# Substitutions in a nanobody against a BlaI/MecI/CopY family regulator

The target was a BlaI/MecI/CopY family transcriptional regulator from Alphaproteobacteria.

Target sequence: MQPPSPSEMAVLKTLWNEGALSAREVHARLGGPQDWSYSTTRTLISRMVEKGLVSRRDSHGLAVFAPALSKAAVLSGMVRRFSAQVFDLDAPLPASAFAGSPLLDDDDLAELETLLEQEGGEKEN

Starting nanobody, numbered sequentially rather than by an antibody scheme: QLQLVESGGGLVQAGGSMRLSCAASRNIVKYVMGWHRQAPGKQRELVAKIDNRVADYADSVKGRFTISRDNTKNTVYLQMNSLKVEDTAVYYCAAYLPASSLAYWGQGTQVTVSS

Co-folded model of the target and the binder:
């Protein structure tokens, strides 16, 4: 799986922290800091839906967007690639290696640990 | 760790109404919130779920039940109207991390619908 671009990560981080939002709401959080037009935000979100990074649902004529992948799911592939290619490890680094990150809360770390165990071998009961 | 506590269950006559509440121990903005139920001898089934904007319902309750959430009170509600005996079950509040298998569950509240 290709990792999200920096712009795509900005959108995902907003949705992971705030839940489902309209395109206008996403733009209100990102347009100023990123110096994006609303048209740019809409186009980016549309492409992210096509790529499976974001899901779209309609509510009373308003399109609403949510993350299609959890933070842990996005990071697990990158962690596995990093562990194998950089440290030449047979198994991925444990989720605890990332426990100090302000990006990852306890929910994220629990899920990441599960995903890395599944991809690295059999789950223990 | 997110904790969920249901309330509002009890005994109600068929055709009646009841409102369930679910209080969360912290901010619920990022979660998809839901209600499930488990009748005696049956598997737990989804009744309704809601993200910040969109609600979804099981066919068996559509038009009769309404899920809502108040993020400022960290509370989720299930308004149940036109209740039937088959709605008798333990009702559970759930919080799902979006696009994840991670979920938190409440203890459940009994709803009994008498004929």
């Amino acid at each position: 799986m290709q990792p999200p671009s920096p712009s795509e990560m900005a959108v995902l981080k907003t949705l992971w922290n705030e839940g489902a939002l309209s395109a206008r709401e996403v733009h209100a959080r990102l347009g100023g800091p990123q110096d994006w037009s609303y048209s740019t935000t809409r186009t980016l979100i549309s492409r992210m839906v096509e790529k499976g990074l974001v899901s779209r649902r309609d509510s009373h004529g308003l399109a609403v967007f949510a993350p299609a992948l959890s933070k842990a799911a996005v990071l697990s592939g990158m962690v596995r690639r990093f562990s194998a290619q950089v440290f030449d490890l047979d198994a991925p680094l444990p989720a605890s290696a990332f426990a100090g990150s302000p990006l990852l809360d306890d929910d994220d770390l629990a899920e990441l640990e599960t995903l890395l165990e599944q991809e690295g071998g059999e789950k223990e009961n | 760790q997110l904790q969920l506590v249901e309330s509002g269950g009890g005994l109600v006559q068929a055709g009646g109404s009841m409102r369930l509440s679910c209080a969360a121990s912290r901010n619920i903005v990022k979660y998809v919130m839901g209600w499930h139920r488990q009748a005696p001898g049956k598997q737990r089934e989804l009744v309704a779920k809601i993200d910040n904007r969109v609600a979804d319902y099981a066919d068996s309750v559509k038009g009769r039940f309404t899920i809502s959430r108040d993020n400022t009170k960290n509370t989720v509600y299930l308004q149940m109207n036109s209740l039937k005996v088959e709605d008798t079950a333990v009702y559970y509040c759930a919080a799902y991390l979006p696009a994840s298998s991670l979920a938190y569950w409440g203890q459940g509240t009994q709803v009994t619908v008498s004929s």

All structures and binding outcomes here were predictions, with no measurements behind them.

## Ala99 to Gly

With Ala99 to Gly in CDR3, predicted binding came out weaker than for the starting design. Alanine had rested against the target's Ala68 and Leu69, whereas glycine made a backbone-to-backbone hydrogen bond with its Ser70. That bond apparently did not repay the lost methyl group.

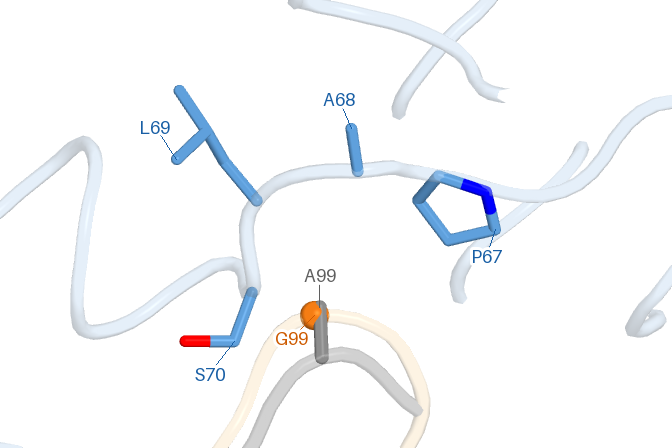
Ala99 (gray) to Gly (orange), with target residues Pro67 through Ser70 in blue. Throughout, dashed lines are the polar contacts of just the one model drawn; the description keeps to bonds found in a majority of the models.

## Ala99 to Leu

The Ala99 to Leu mutant lost much of its predicted affinity. It could not be placed reliably on the target, so its contacts were unknown. Leucine may have been too bulky for the space beside target Ala68 and Leu69.

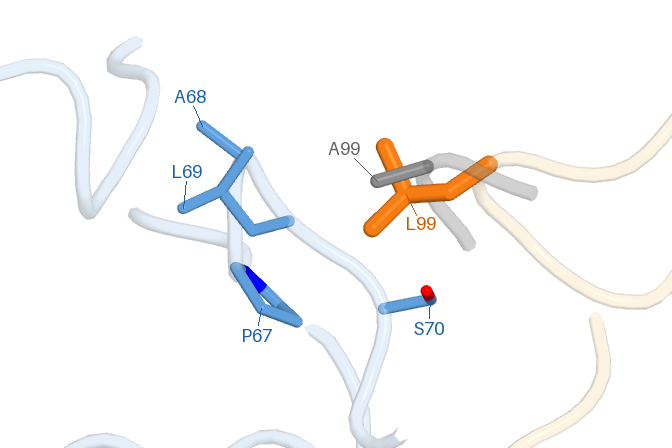
Ala99 to Leu, beside target Pro67 through Ser70.

## Tyr104 to Arg

Next came Tyr104 to Arg in CDR3, and modelled binding was stronger than at the start. Arginine lay against target Asp107 as tyrosine had, but replaced a hydrogen bond with a salt bridge, plausibly suiting this acidic stretch. Binder Arg26 gained bridges to target Asp105 and Asp106, although binder Lys30 lost its bridge to Asp107. This mutant became the running best.

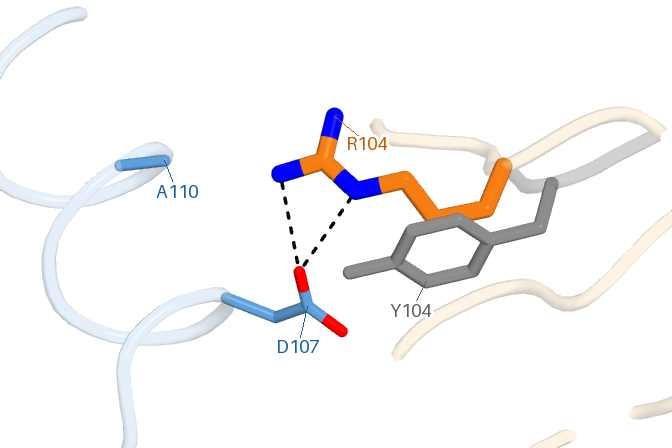
Tyr104 to Arg, with target Asp107 and Ala110.

## Arg53 to Val and Leu102 to Lys

With Arg53 to Val in CDR2 and Leu102 to Lys in CDR3, computed binding fell below the running best. Arg53 had paired with target Glu25 and touched Val64; valine only grazed target Arg57. Lys102 lost leucine's contacts with target Ala110 and Glu111, and the binder shifted position. Either substitution could have been responsible.

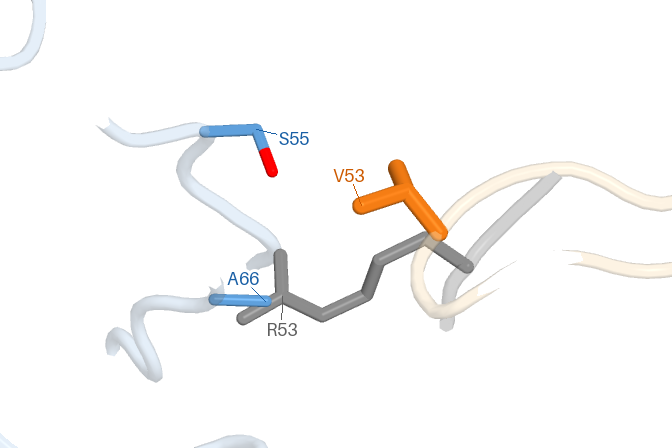
Arg53 to Val, with the old binder overlaid on the new pose, near target Ser55 and Ala66.

## Val54 to Phe and Ser101 to Thr

The mutant combining Val54 to Phe in CDR2 with Ser101 to Thr in CDR3 gained predicted affinity. Valine had touched target Arg57, and the larger ring also reached Ser59 and Val64. Neither residue at binder position 101 made lasting contact. Broader packing was a plausible explanation, but the substitutions were not separated here, and both were carried forward.

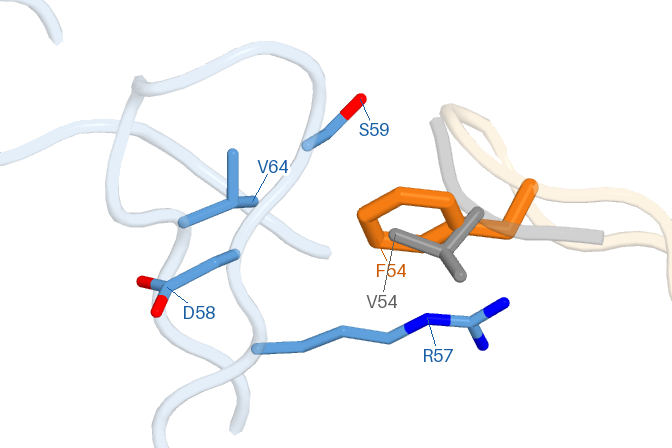
Val54 to Phe, with target Arg57, Ser59 and Val64.

## Phe54 to Pro and Asp56 to Tyr

For Phe54 to Pro with Asp56 to Tyr, both in CDR2, expected binding was weaker than that of the running best. Proline traded the ring's contacts for target His60, and tyrosine lost aspartate's salt bridge to target Arg57. Binder Asp51 took over that pairing, seemingly without making up the losses.

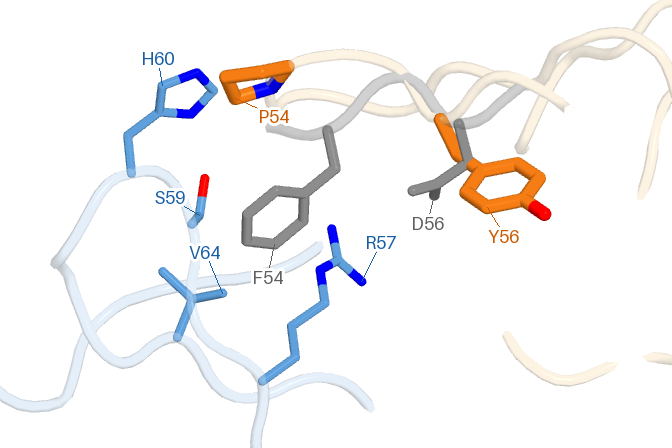
Phe54 to Pro and Asp56 to Tyr, with target Arg57, Ser59, His60 and Val64.

## Tyr31 to Arg and Phe54 to Trp

With Tyr31 to Arg in CDR1 and Phe54 to Trp, predicted binding came out about equal to the running best. Arg31 replaced a hydrogen bond to target Asp107 with salt bridges to Asp105 and Asp107, while binder Arg26 lost its bridge to Asp105. Tryptophan left target Arg57 but reached Ala20 and Leu62. Gains and losses may have cancelled, and neither substitution was kept.

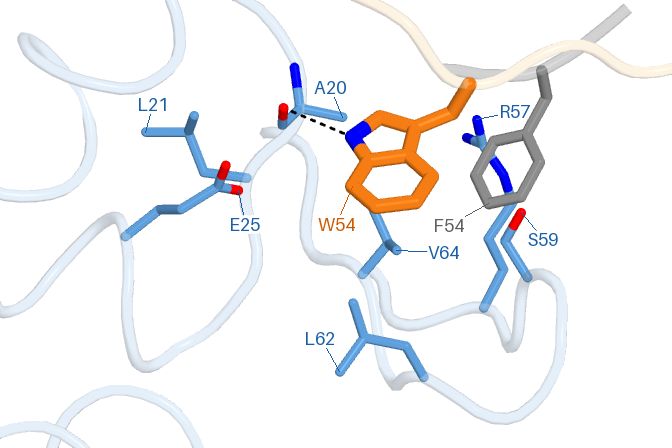
Phe54 to Trp, with target Ala20, Arg57, Ser59, Leu62 and Val64.

## Asp56 to Trp

The Asp56 to Trp mutant lost predicted affinity. Tryptophan found no stable partner, and binder Asp51 again inherited the salt bridge to target Arg57. This single substitution suggested that the target preferred an acid at binder position 56 itself.

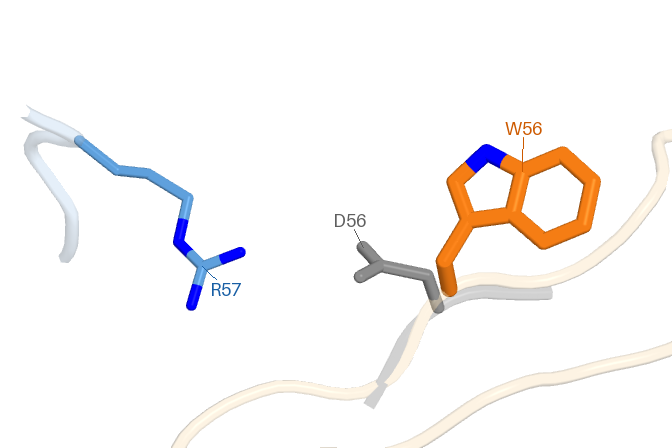
Asp56 to Trp, beside target Arg57.

## Ala99 to Gly in a new background

Ala99 to Gly was assessed again, and modelled binding was far weaker than that of the running best. Glycine only brushed target Ala68, Leu69 and Ser70. Binder Leu97 also lost target Asp107 and Asp108, and binder Ser100 lost its hydrogen bond to target Glu111. Glycine's flexibility may have loosened the surrounding loop.

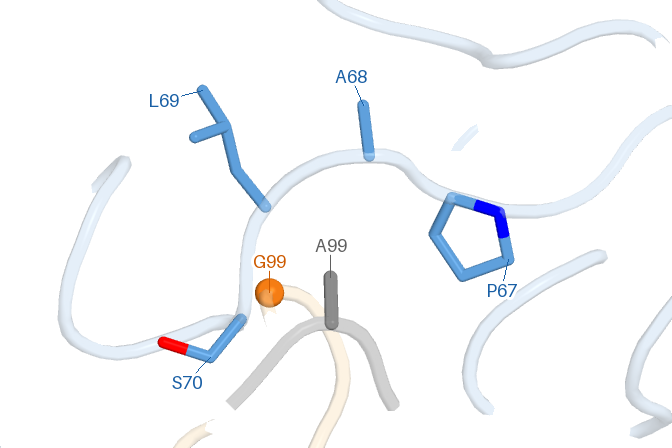
Ala99 to Gly, with target Pro67 through Ser70.

## Phe54 to Val and Ala99 to Gly

With Phe54 to Val and Ala99 to Gly, computed binding came out weaker than for the running best. Valine fell short of target Val64, glycine scarcely met target Ala68, and binder Ser100 again lost its hydrogen bond. The drop was smaller than with glycine alone, which the contacts did not clearly explain.

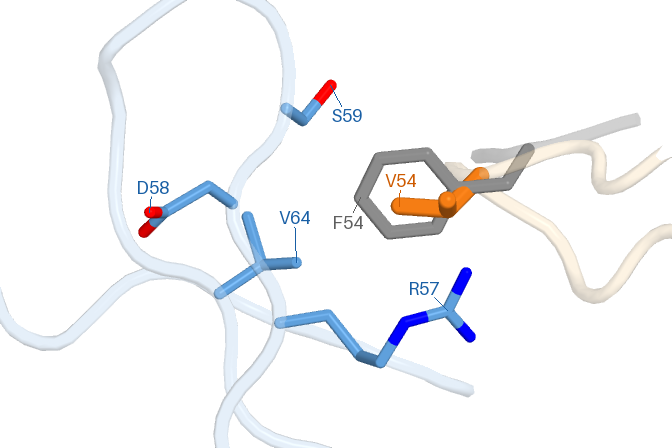
Phe54 to Val, with target Arg57, Ser59 and Val64.

## Arg26 to Asn and Arg53 to Ile

The mutant carrying Arg26 to Asn and Arg53 to Ile lost predicted affinity heavily. Arg26, in CDR1, had formed salt bridges with target Asp105, Asp106 and Asp107; asparagine held none of them. Isoleucine still touched target Val64 but could not pair with Glu25. Both lost charges probably mattered, in unknown proportions.

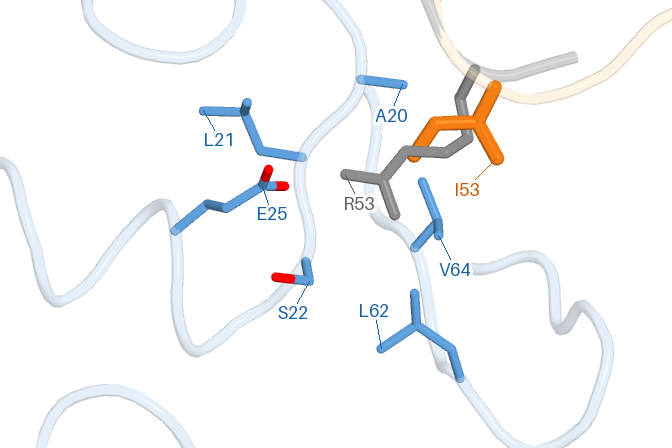
Arg53 to Ile, with target Ala20, Glu25, Leu62 and Val64.

## Arg26 to Ala and Phe54 to Leu

When Arg26 to Ala was paired with Phe54 to Leu, expected binding was far weaker than that of the running best. Alanine lost the bridges to the target's aspartates, while leucine kept target Arg57 and Ser59 but missed Val64. Both mutants lacking Arg26 thus fared very poorly, implicating it without isolating it.

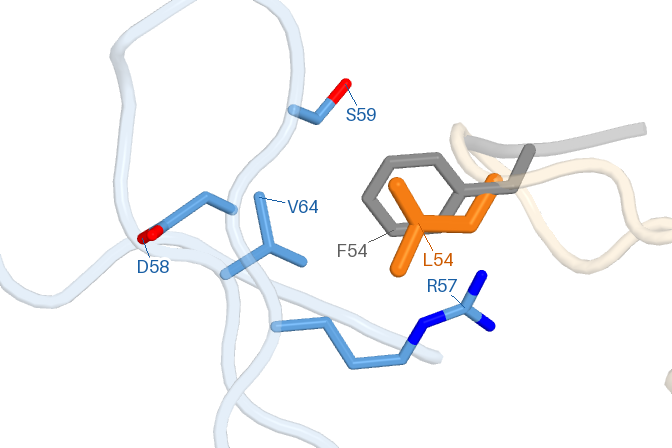
Phe54 to Leu, with target Arg57, Ser59 and Val64.

## Asn52 to Lys and Ser100 to Arg

With Asn52 to Lys in CDR2 and Ser100 to Arg in CDR3, predicted binding fell far below the running best. Asparagine had hydrogen-bonded to the target backbone at Glu18 and Ala20; lysine instead lay against target Leu21, near the positive charge of target Arg29. Arg100 lost serine's bond to target Glu111 and found no replacement. Small polar residues seemed better suited to these sites.

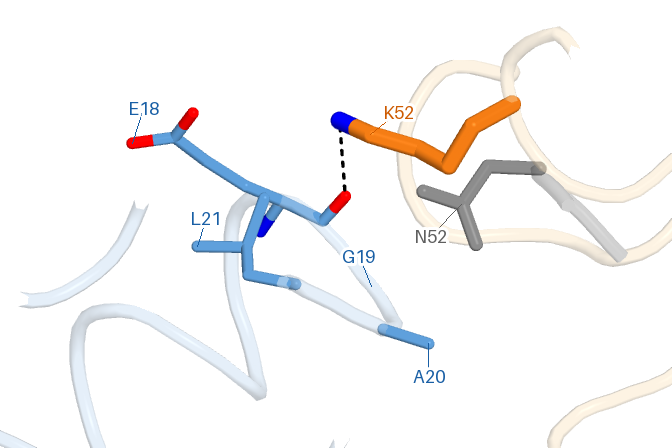
Asn52 to Lys, with target Glu18 through Leu21.

## Leu97 to Met

The Leu97 to Met mutant lost modelled affinity. This CDR3 leucine had leaned on target Asp107 and Asp108, whereas methionine touched only Asp107. The branched side chain perhaps fitted that helix surface better.

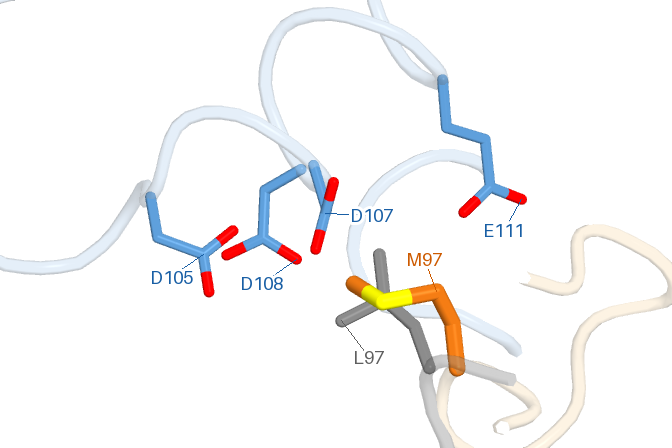
Leu97 to Met, with target Asp105, Asp107, Asp108 and Glu111.

## Phe54 to His and Ala99 to Met

For Phe54 to His with Ala99 to Met, computed binding was far weaker than that of the running best. Histidine gained a hydrogen bond to target Ser59 but lost Val64. Methionine kept target Ala68 and Leu69 and added Ser70. These modest changes did not explain so large a drop.

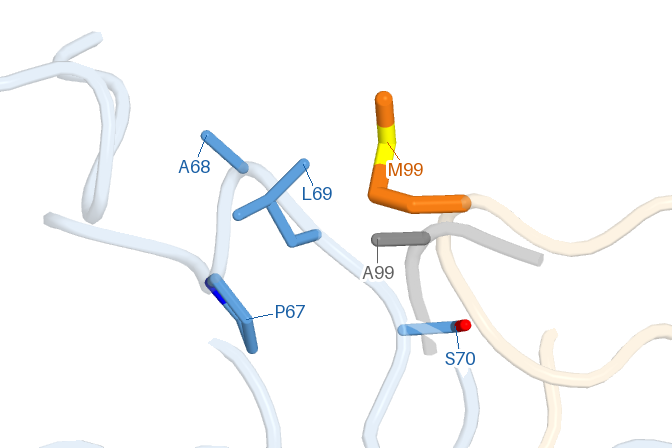
Ala99 to Met, with target Pro67 through Ser70.

## Phe54 to Gln and Ala99 to Met

With Phe54 to Gln and Ala99 to Met, predicted binding came out weaker than for the running best. Glutamine touched only target Arg57, whose salt bridge passed from binder Asp56 to Asp51. Methionine again extended to target Ser70. Lost packing at position 54, crowding at 99, or both may have contributed.

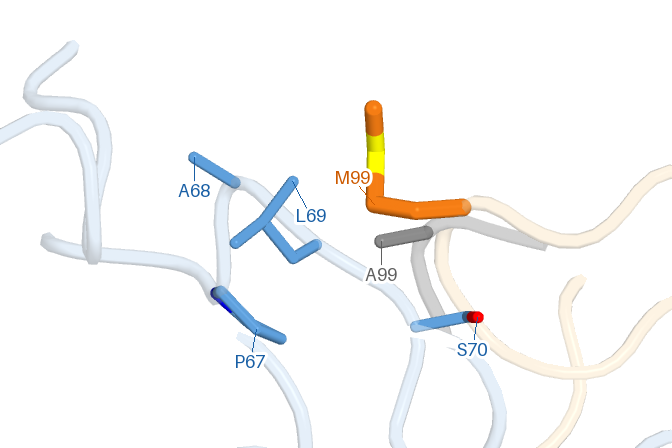
Ala99 to Met, beside target Pro67, Ala68, Leu69 and Ser70.

## Lys30 to Arg and Asp56 to Glu

The mutant with Lys30 to Arg in CDR1 and Asp56 to Glu gained predicted affinity and became the running best. Like lysine, Arg30 touched target Asn17, bridged to Asp105 and Asp108, and sat near the like-charged Lys71. Glu56 kept the bridge to target Arg57 and also lay against it. Binder Asp51 and Phe54 gained contact with target Ala20, the ring leaving Arg57 and Ser59. Longer side chains of unchanged charge may have improved the fit, though neither was tested alone.

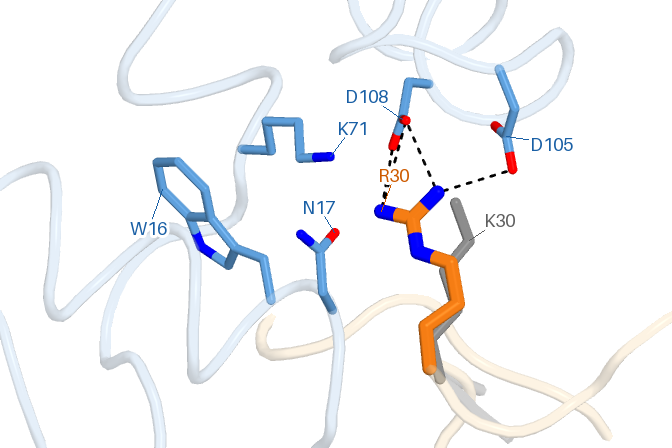
Lys30 to Arg, with target Asn17, Lys71, Asp105 and Asp108.

## The resulting design

The best design overall carried Lys30 to Arg, Val54 to Phe, Asp56 to Glu, Ser101 to Thr and Tyr104 to Arg. It was predicted to bind far more strongly than the start, through a confidently modelled interface.

Final sequence: QLQLVESGGGLVQAGGSMRLSCAASRNIVRYVMGWHRQAPGKQRELVAKIDNRFAEYADSVKGRFTISRDNTKNTVYLQMNSLKVEDTAVYYCAAYLPASTLARWGQGTQVTVSS

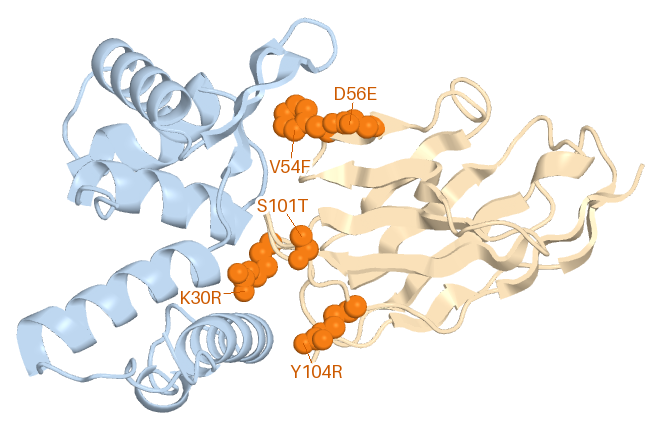
The final complex, with the target pale blue, the binder pale orange and substituted side chains as orange spheres.

## What this target wanted from a binder

The predictions favored arginines at binder positions 26, 30 and 104, facing the target's acidic Asp105 through Asp108. In CDR2 they favored Arg53 opposite target Glu25, an acid at 56 opposite target Arg57, Asn52 against the target backbone, and a large aromatic at 54 reaching target Val64. In CDR3 they favored branched Leu97, small Ala99 and hydrogen-bonding Ser100. The evidence was cleanest at positions 56, 97, 99 and 104, where substitutions were made singly.

The predictions disfavored removing those charges, placing glycine or bulky residues at 99, and adding positive charge indiscriminately: mutants with new basic residues at 52, 100 or 102 all fell behind.